User: The target is a BetI-type transcriptional repressor C-terminal domain-containing protein from an unclassified Rhodococcus.

Target sequence: MTGTAAQEAVPVNARLDLLFKIWRTEDGSERSPESVASDVSVALGRQVAAREISALREGTRTATRDMLEAIATVFPSSSSYLLDDSAAPSIHSQLSLIEEVLHGGITGMRLRTGDERMRIEHLTDLLGDLRRAREAGP

Starting nanobody, numbered sequentially like the target: ELQLVESGGGLVQAGGSLTVSCAASGFTENILVQGWSRQAPGKERELVAYITNGGGTKYEDTVKGRFTISRDNAKNTLYLQMNSLKPEDTAMYYCARLDFFDGFKTYWGQGTQVTVSG

Computed backbone of the complex, before any changes:
């Protein structure tokens, strides 16, 4: 077995969309397509328009490999996620979990069993015992 | 190697203020969350505050309005400004961060003691 037969494929535009949602500016907004296009243009050595980035994110334009490599220099630790289709589903699951934490707050009522619960337990350990803090003290 | 070193703890009277700092070395731009936890003697560690890579902040209920988490990216330093301190805030304060490198990675400092008298 090649190891990922049970995993849902994650299209590249969905991977890119999640990277925008994870790696925000300090004011909490997503990086603008203009800002990302500027950095991608430097990495590629040619002009890339903001609308090209938007189209790739929306799935209305297919990215070439060199475009994905350039984008991977712009978003932290994104190379495997963007370039390795077999690795992407697992990475997508992890990033989706943390995106919920970054933007939604941590609640047990929105958790599912299995992988999501295990990841929430790891985050709880990092951030202190959030469940215990919310239950008010010793 | 990545290091987190807390400083700025000390003895302070109730009602006073104190800022603790967490200096980081070896950092990359892979940070998802940075935060502060505390542990009083004989008690379990509890989350105090965190700041996300997008600047969103969250606080434990008993410190809301009194504590402020912030960061200075140019100095690679995380801060916790603590005002209106109470004896119940006495604890070892630890900084922590959650990074992403093809999976979650967590780091903790060694802690700095805050003691609130009176």
């Amino acid at each position: 077995m090649t190891g990922t037969a049970a995993q849902e494929a994650v299209p590249v535009n969905a991977r890119l969309d999640l990277l925008f949602k994870i790696w925000r500016t300090e004011d909490g907004s997503e990086r603008s397509p203009e800002s990302v296009a500027s950095d991608v243009s430097v990495a590629l050595g040619r002009q890339v328009a903001a609308r090209e980035i938007s189209a790739l994110r929306e799935g209305t334009r297919t990215a070439t490999r060199d475009m994905l490599e350039a984008i991977a220099t712009v978003f932290p630790s994104s190379s495997s996620y963007l370039l390795d289709d077999s690795a992407a589903p697992s990475i997508h699951s992890q990033l989706s979990l943390i995106e919920e934490v970054l933007h939604g707050g941590i609640t047990g009522m929105r958790l599912r069993t299995g992988d999501e619960r295990m990841r929430i337990e790891h985050l709880t350990d990092l951030l202190g015992d959030l469940r215990r803090a919310r239950e008010a003290g010793p | 190697e990545l290091q987190l070193v807390e400083s700025g703890g000390g003895l302070v009277q109730a009602g006073g203020s104190l800022t603790v700092s967490c200096a980081a070395s070896g950092f990359t731009e892979n940070i998802l969350v940075q935060g502060w936890s505390r542990q009083a003697p004989g008690k379990e560690r509890e989350l105090v505050a965190y700041i996300t890579n997008g600047g969103g902040t969250k606080y434990e209920d008993t410190v809301k309005g009194r504590f402020t988490i912030s960061r200075d990216n140019a100095k690679n330093t995380l801060y916790l400004q603590m005002n209106s301190l109470k004896p119940e805030d006495t604890a070892m304060y630890y900084c922590a961060r959650l990074d992403f490198f093809d999976g979650f990675k967590t780091y903790w400092g060694q802690g700095t003691q805050v003691t609130v008298s009176g």

All structures and binding changes come from computational predictions, not measurements.

Do the binder swaps N to D at position 30 and Y to R at position 50 push affinity up or down?

Expert: Far down, by prediction. Binder N30 only grazes target W23, P76 and S77, and binder Y50 grazes target V101. The mutant cannot be placed reliably, perhaps because the new charges suit these largely nonpolar neighbours poorly. The starting design remains the template.

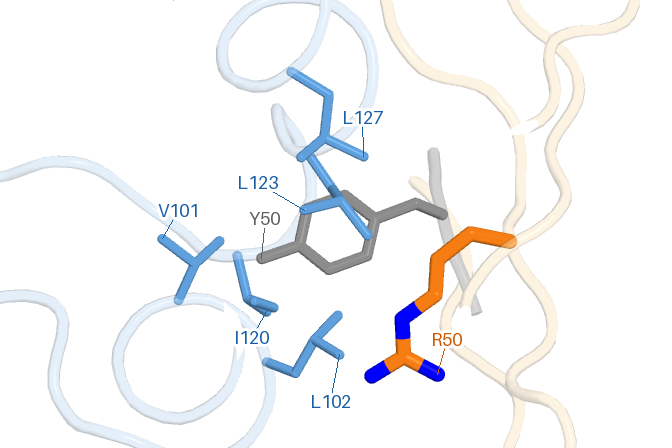
Y to R at position 50, old side chain gray and new orange, with target V101, L102 and L123 in blue. The close-ups each come from a single predicted structure, whose polar contacts are dashed; only those that persist from model to model count as bonds in the text.

User: Would E to A at position 29 with D to Y at position 102 make a stronger or weaker candidate?

Expert: Weaker, the prediction suggests. Binder E29 lightly touches target W23 and P76, as binder D102 does target S77 and S80. No dependable pose emerges, and these faint contacts leave the loss unexplained.

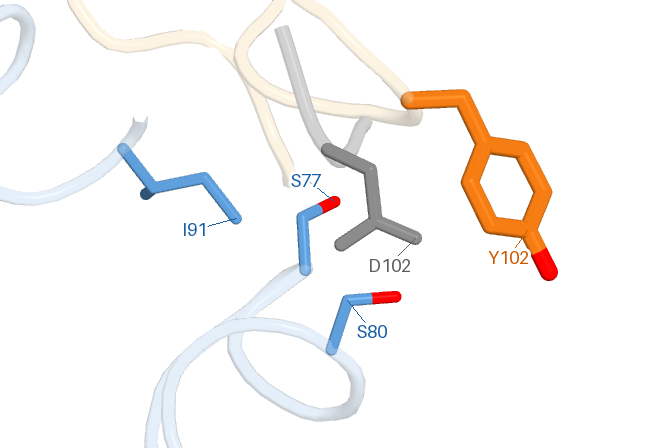
D to Y at position 102, with target S77, S80 and I91.

User: Do E to I at position 29 and G to R at position 55 reduce binding?

Expert: No, predicted binding holds. Position 29 loses its light contacts. In CDR2, R55 forms a salt bridge with target E99, hydrogen-bonds to the K21 backbone and rests against L102, but repulsion from nearby target R24 may offset this. The template stays.

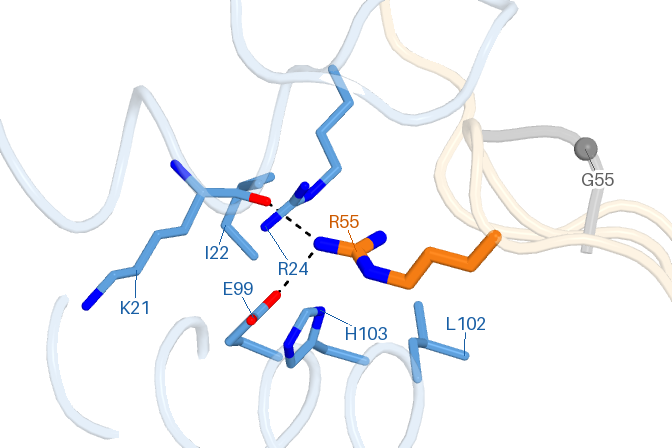
G to R at position 55, the old binder overlaid on the new pose, with target K21, R24, E99 and L102.

User: Which way does affinity move with A to P at position 96 and G to S at position 103?

Expert: Sharply down in the model. In the template's CDR3, A96 has no lasting target contact and G103 just brushes target Q94. The mutant has no reliable pose. Proline might distort the base of the loop, though this pair cannot assign blame.

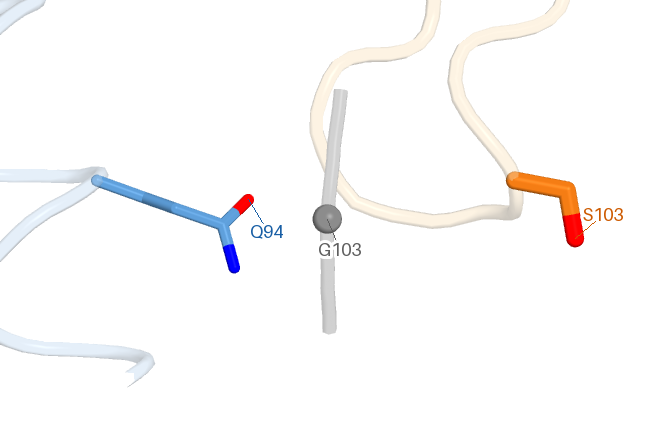
G to S at position 103, the mutant overlaid on the template's pose, with target Q94.

User: Is the mutant with K to N at position 58 a stronger or weaker candidate?

Expert: Much stronger, as modelled, and it becomes the template. K58 in CDR2 has no consistent partner, whereas N58 skims target G108, and binder A96 now packs against target L127. Removing a long, charged side chain may let the binder seat better, since the direct contact seems too slight to explain the gain.

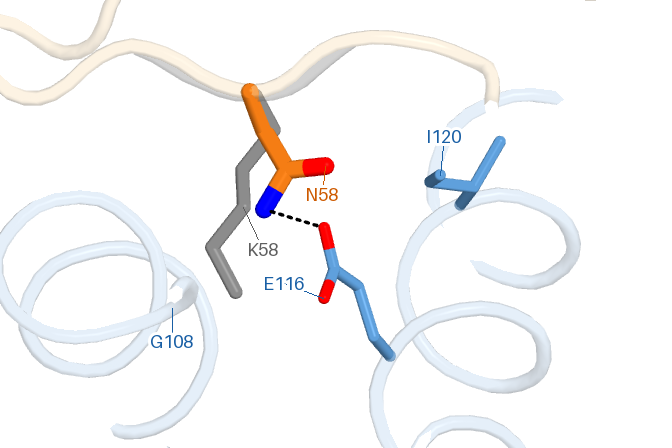
K to N at position 58, the old binder overlaid on the new pose, with target G108, E116 and I120.

User: Is binding reduced by V to I at position 33 plus F to L at position 104?

Expert: No, it is expected to hold. The larger I33 keeps target L123 and adds V101 and L102, while the smaller L104 keeps target Q94 and I98 but loses L126. The pose shifts: binder D102 gains target S80, binder L32 leaves target I98, and hydrogen bonds to target G28 and E26 disappear. These changes plausibly cancel, and the template stays.

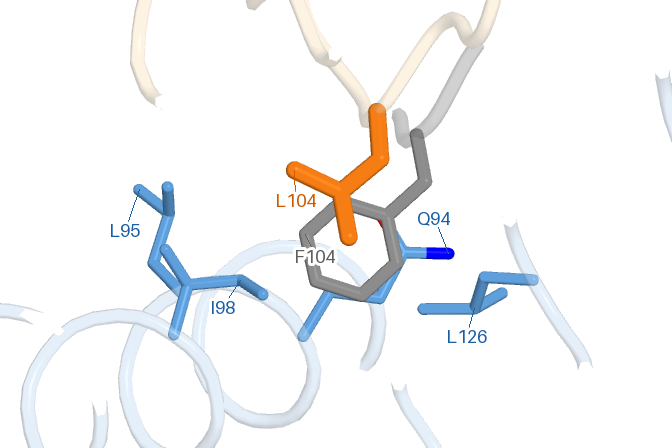
F to L at position 104, with target Q94, I98 and L126.

User: Does affinity rise or fall with N to M at position 53 and L to I at position 98?

Expert: It is predicted to fall steeply. Binder N53 hydrogen-bonds to the backbone of target I22, and binder L98 lies against target I98. Methionine cannot donate that bond, and isoleucine branches closer to the backbone than leucine. Either could matter, but there is no trustworthy pose to inspect.

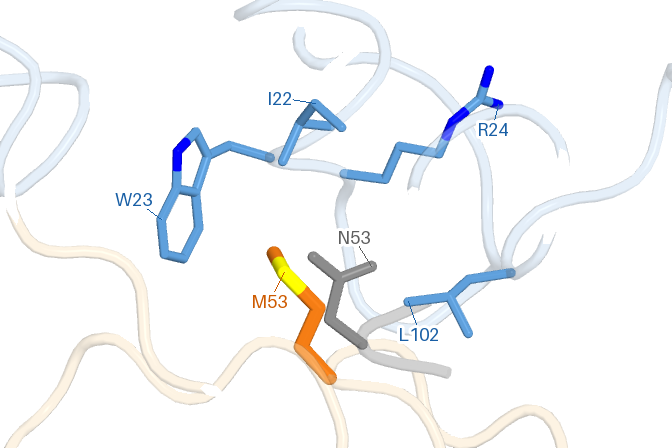
N to M at position 53, with target I22, W23 and L102.

User: Would G to V at position 54 with A to P at position 96 bind more strongly or more weakly?

Expert: Far more weakly, by prediction, with no convincing pose. Binder G54 shares a backbone hydrogen bond with target loop residue G28, and binder A96 contacts target L127. Valine may hinder that close approach. Proline features in a second heavy loss, though again not alone.

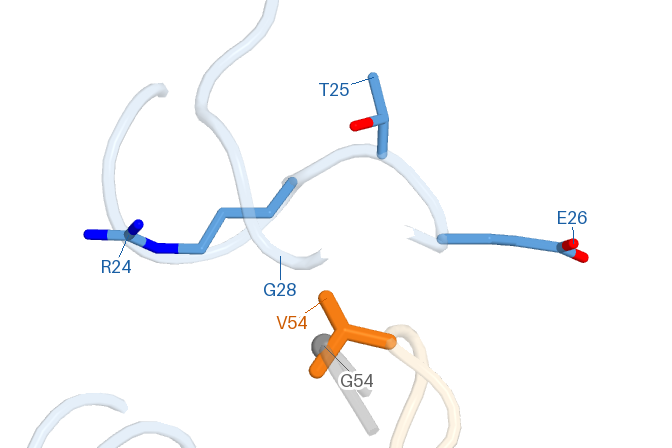
G to V at position 54, with target R24, E26 and G28.

User: Do D to E at position 99 and G to S at position 103 reduce binding?

Expert: No, they increase predicted binding, and both join the template. Binder position 99 still has no stable contact, and 103 still only brushes target Q94. Elsewhere, binder E29, F100 and D102 gain packing against target P76, Q94 and I91, respectively, suggesting an indirect effect through CDR3's shape. Serine's acceptance here also points to proline as the likelier problem in their earlier pairing.

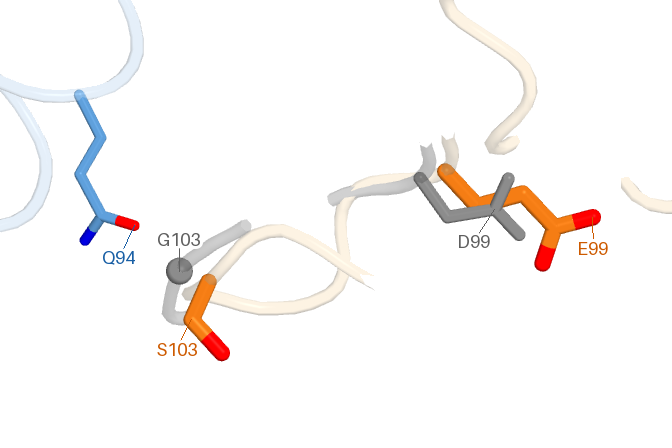
G to S at position 103 and D to E at position 99, with target Q94.

User: Do N to M at position 30 and Y to D at position 50 send affinity up or down?

Expert: A long way down in the model, which finds no dependable pose. In this template, N30 hydrogen-bonds to target S77, and Y50 covers target V101 and L123. Methionine probably forfeits the bond, while aspartate puts a charge where a ring meets a hydrophobic surface.

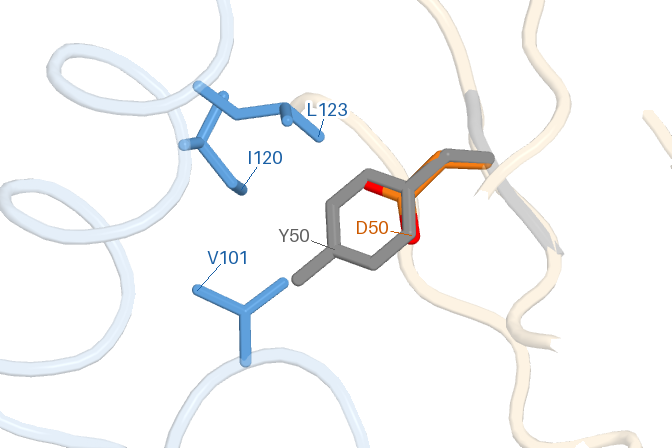
Y to D at position 50, the mutant overlaid on the template's pose, with target V101, I120 and L123.

User: Would F to L at position 100 with K to F at position 105 be a stronger or weaker candidate?

Expert: Much weaker, as computed. Binder F100 packs against target W23, I91, Q94 and L95. L100 keeps only W23, adding a backbone hydrogen bond to target S77, and F105 loses lysine's faint touch on target L130. The pose moves, parting binder E29 from target P76 and binder D102 from target I91 and Q94. Losing the ring at 100 is a plausible cause, though not isolated.

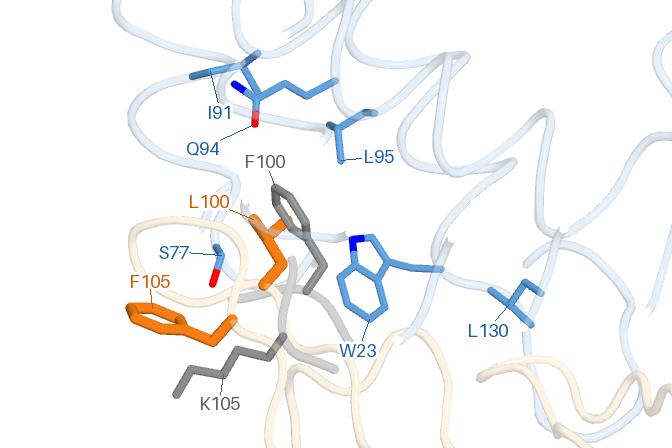
F to L at position 100 and K to F at position 105, with target W23, I91, Q94, L95 and L130.

User: Does binding drop with A to F at position 96 and S to N at position 103?

Expert: Yes, predicted binding drops greatly. N103 gains a hydrogen bond to target Q94, and binder F100 a backbone bond to target S77. But F96 scarcely meets target L127, where alanine packs, and contacts with target P76, I91 and L126 are lost. The bulky ring may unsettle CDR3, costing more than the new bonds return.

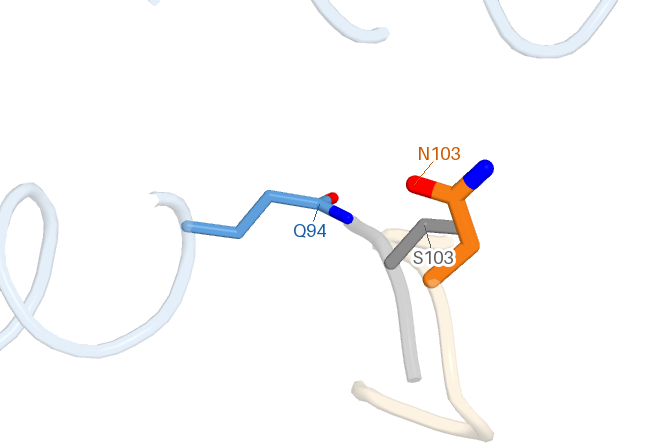
S to N at position 103, with target Q94.

User: Which way do E to K at position 29 and N to I at position 53 push affinity?

Expert: Up, the prediction says, and this mutant becomes the template. K29 gives up glutamate's packing against target P76. I53 trades the hydrogen bond to the backbone of target I22 for packing against W23 and L102. That hydrophobic fit may outweigh both losses, although the swaps' contributions cannot be separated.

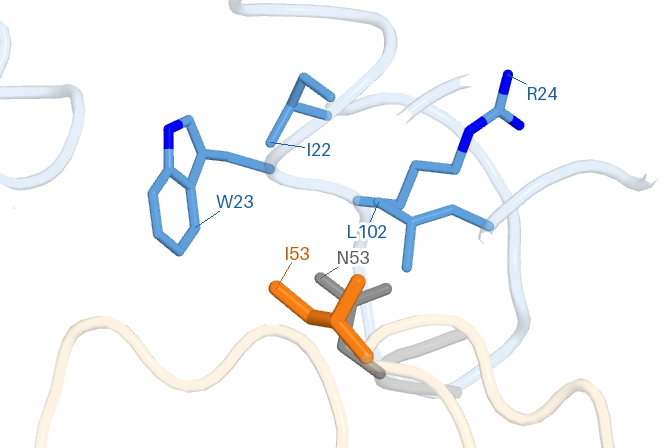
N to I at position 53, with target I22, W23 and L102.

User: Would I to E at position 53 give a stronger or weaker binder?

Expert: A far weaker one in the model, with no reliable placement. Binder I53 sits against target W23 and L102, where glutamate would probably have to shed water without a good charge partner. This lone swap suggests the patch rejects an acidic side chain.

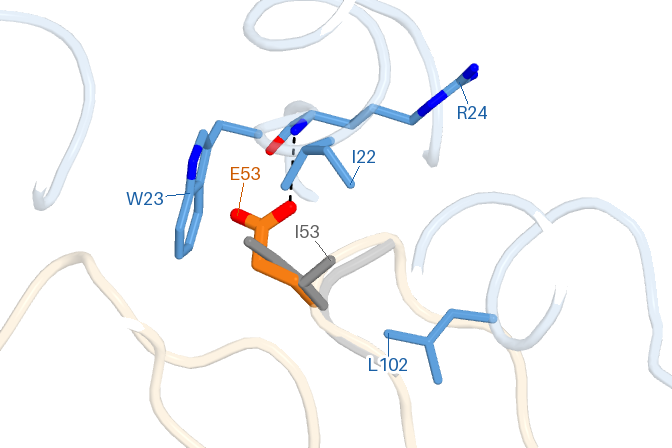
I to E at position 53, with target W23, R24 and L102.

User: Do I to M at position 53 and G to T at position 54 reduce binding?

Expert: Yes, the predicted loss is large. M53 keeps target W23 but exchanges L102 for I22 and R24. T54 presses against target R24 and G28 without glycine's backbone hydrogen bond. Farther away, binder F101 loses target S77, and binder D102 loses target I91 and Q94, so a changed CDR2 fit may disturb CDR3.

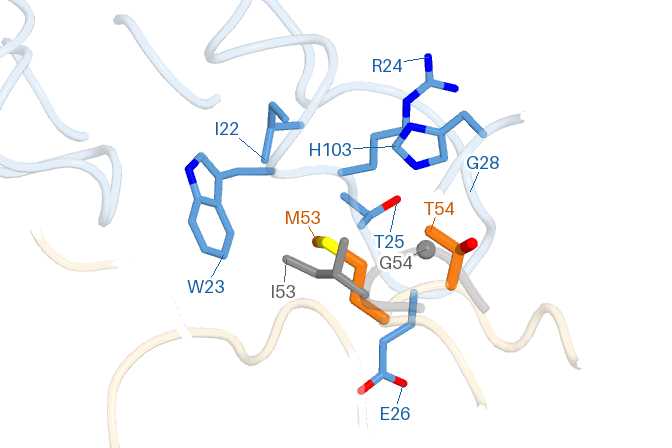
I to M at position 53 and G to T at position 54, with target I22, W23, R24 and G28.

User: Does F to Y at position 104 move affinity up or down?

Expert: Neither direction, by prediction. Y104 preserves packing against target Q94, I98 and L126, adding L130 and a backbone hydrogen bond to Q94. Binder L32 and F100 gain target I22 and I98, respectively, but binder D102 loses its backbone bond to Q94. The hydroxyl seems tolerated without net benefit, so the template keeps F104.

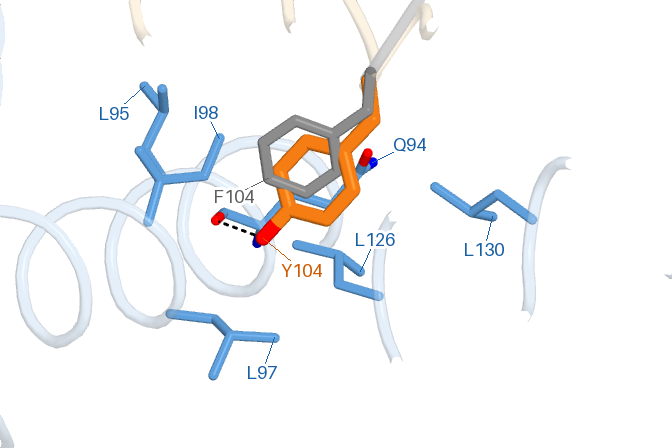
F to Y at position 104, with target Q94, I98, L126 and L130.

User: Which design is best overall?

Expert: The current template, carrying K29, I53, N58, E99 and S103. It is predicted to bind far better than the start, with a confidently modelled interface.

Its sequence: ELQLVESGGGLVQAGGSLTVSCAASGFTKNILVQGWSRQAPGKERELVAYITIGGGTNYEDTVKGRFTISRDNAKNTLYLQMNSLKPEDTAMYYCARLEFFDSFKTYWGQGTQVTVSG

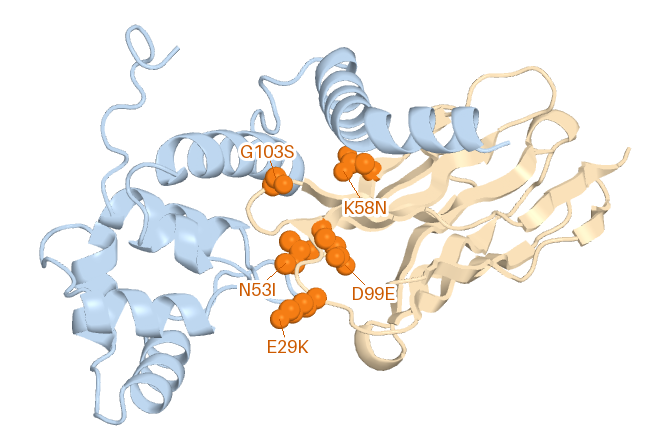
The final complex, target pale blue and binder pale orange, with side chains that differ from the start as orange spheres.

User: What does this target want from a binder?

Expert: The predictions favor hydrophobic cover for its helices. Binder F100 meets target I91, Q94 and L95, binder L98 and F104 share target I98, and binder Y50 spans target V101 and L123. Binder T106 and W108 extend the cover to target L130. Position 104 is fairly forgiving, accepting tyrosine, or leucine alongside I33.

Around the target's loops, they favor isoleucine at 53 against target W23 and neighbouring helical L102, with glycine at 54 bonding to the backbone of target G28. Polar binder N30 and D102 hydrogen-bond to target S77 and S80. Asparagine is clearly preferred to lysine at 58, and binder E99 and S103 help as a pair.

The predictions argue most directly against glutamate at 53. With less certainty, because the swaps come in pairs, they also disfavor charge at 50, methionine at 53, branched side chains at 54, proline or bulk at 96, and losing the ring at 100.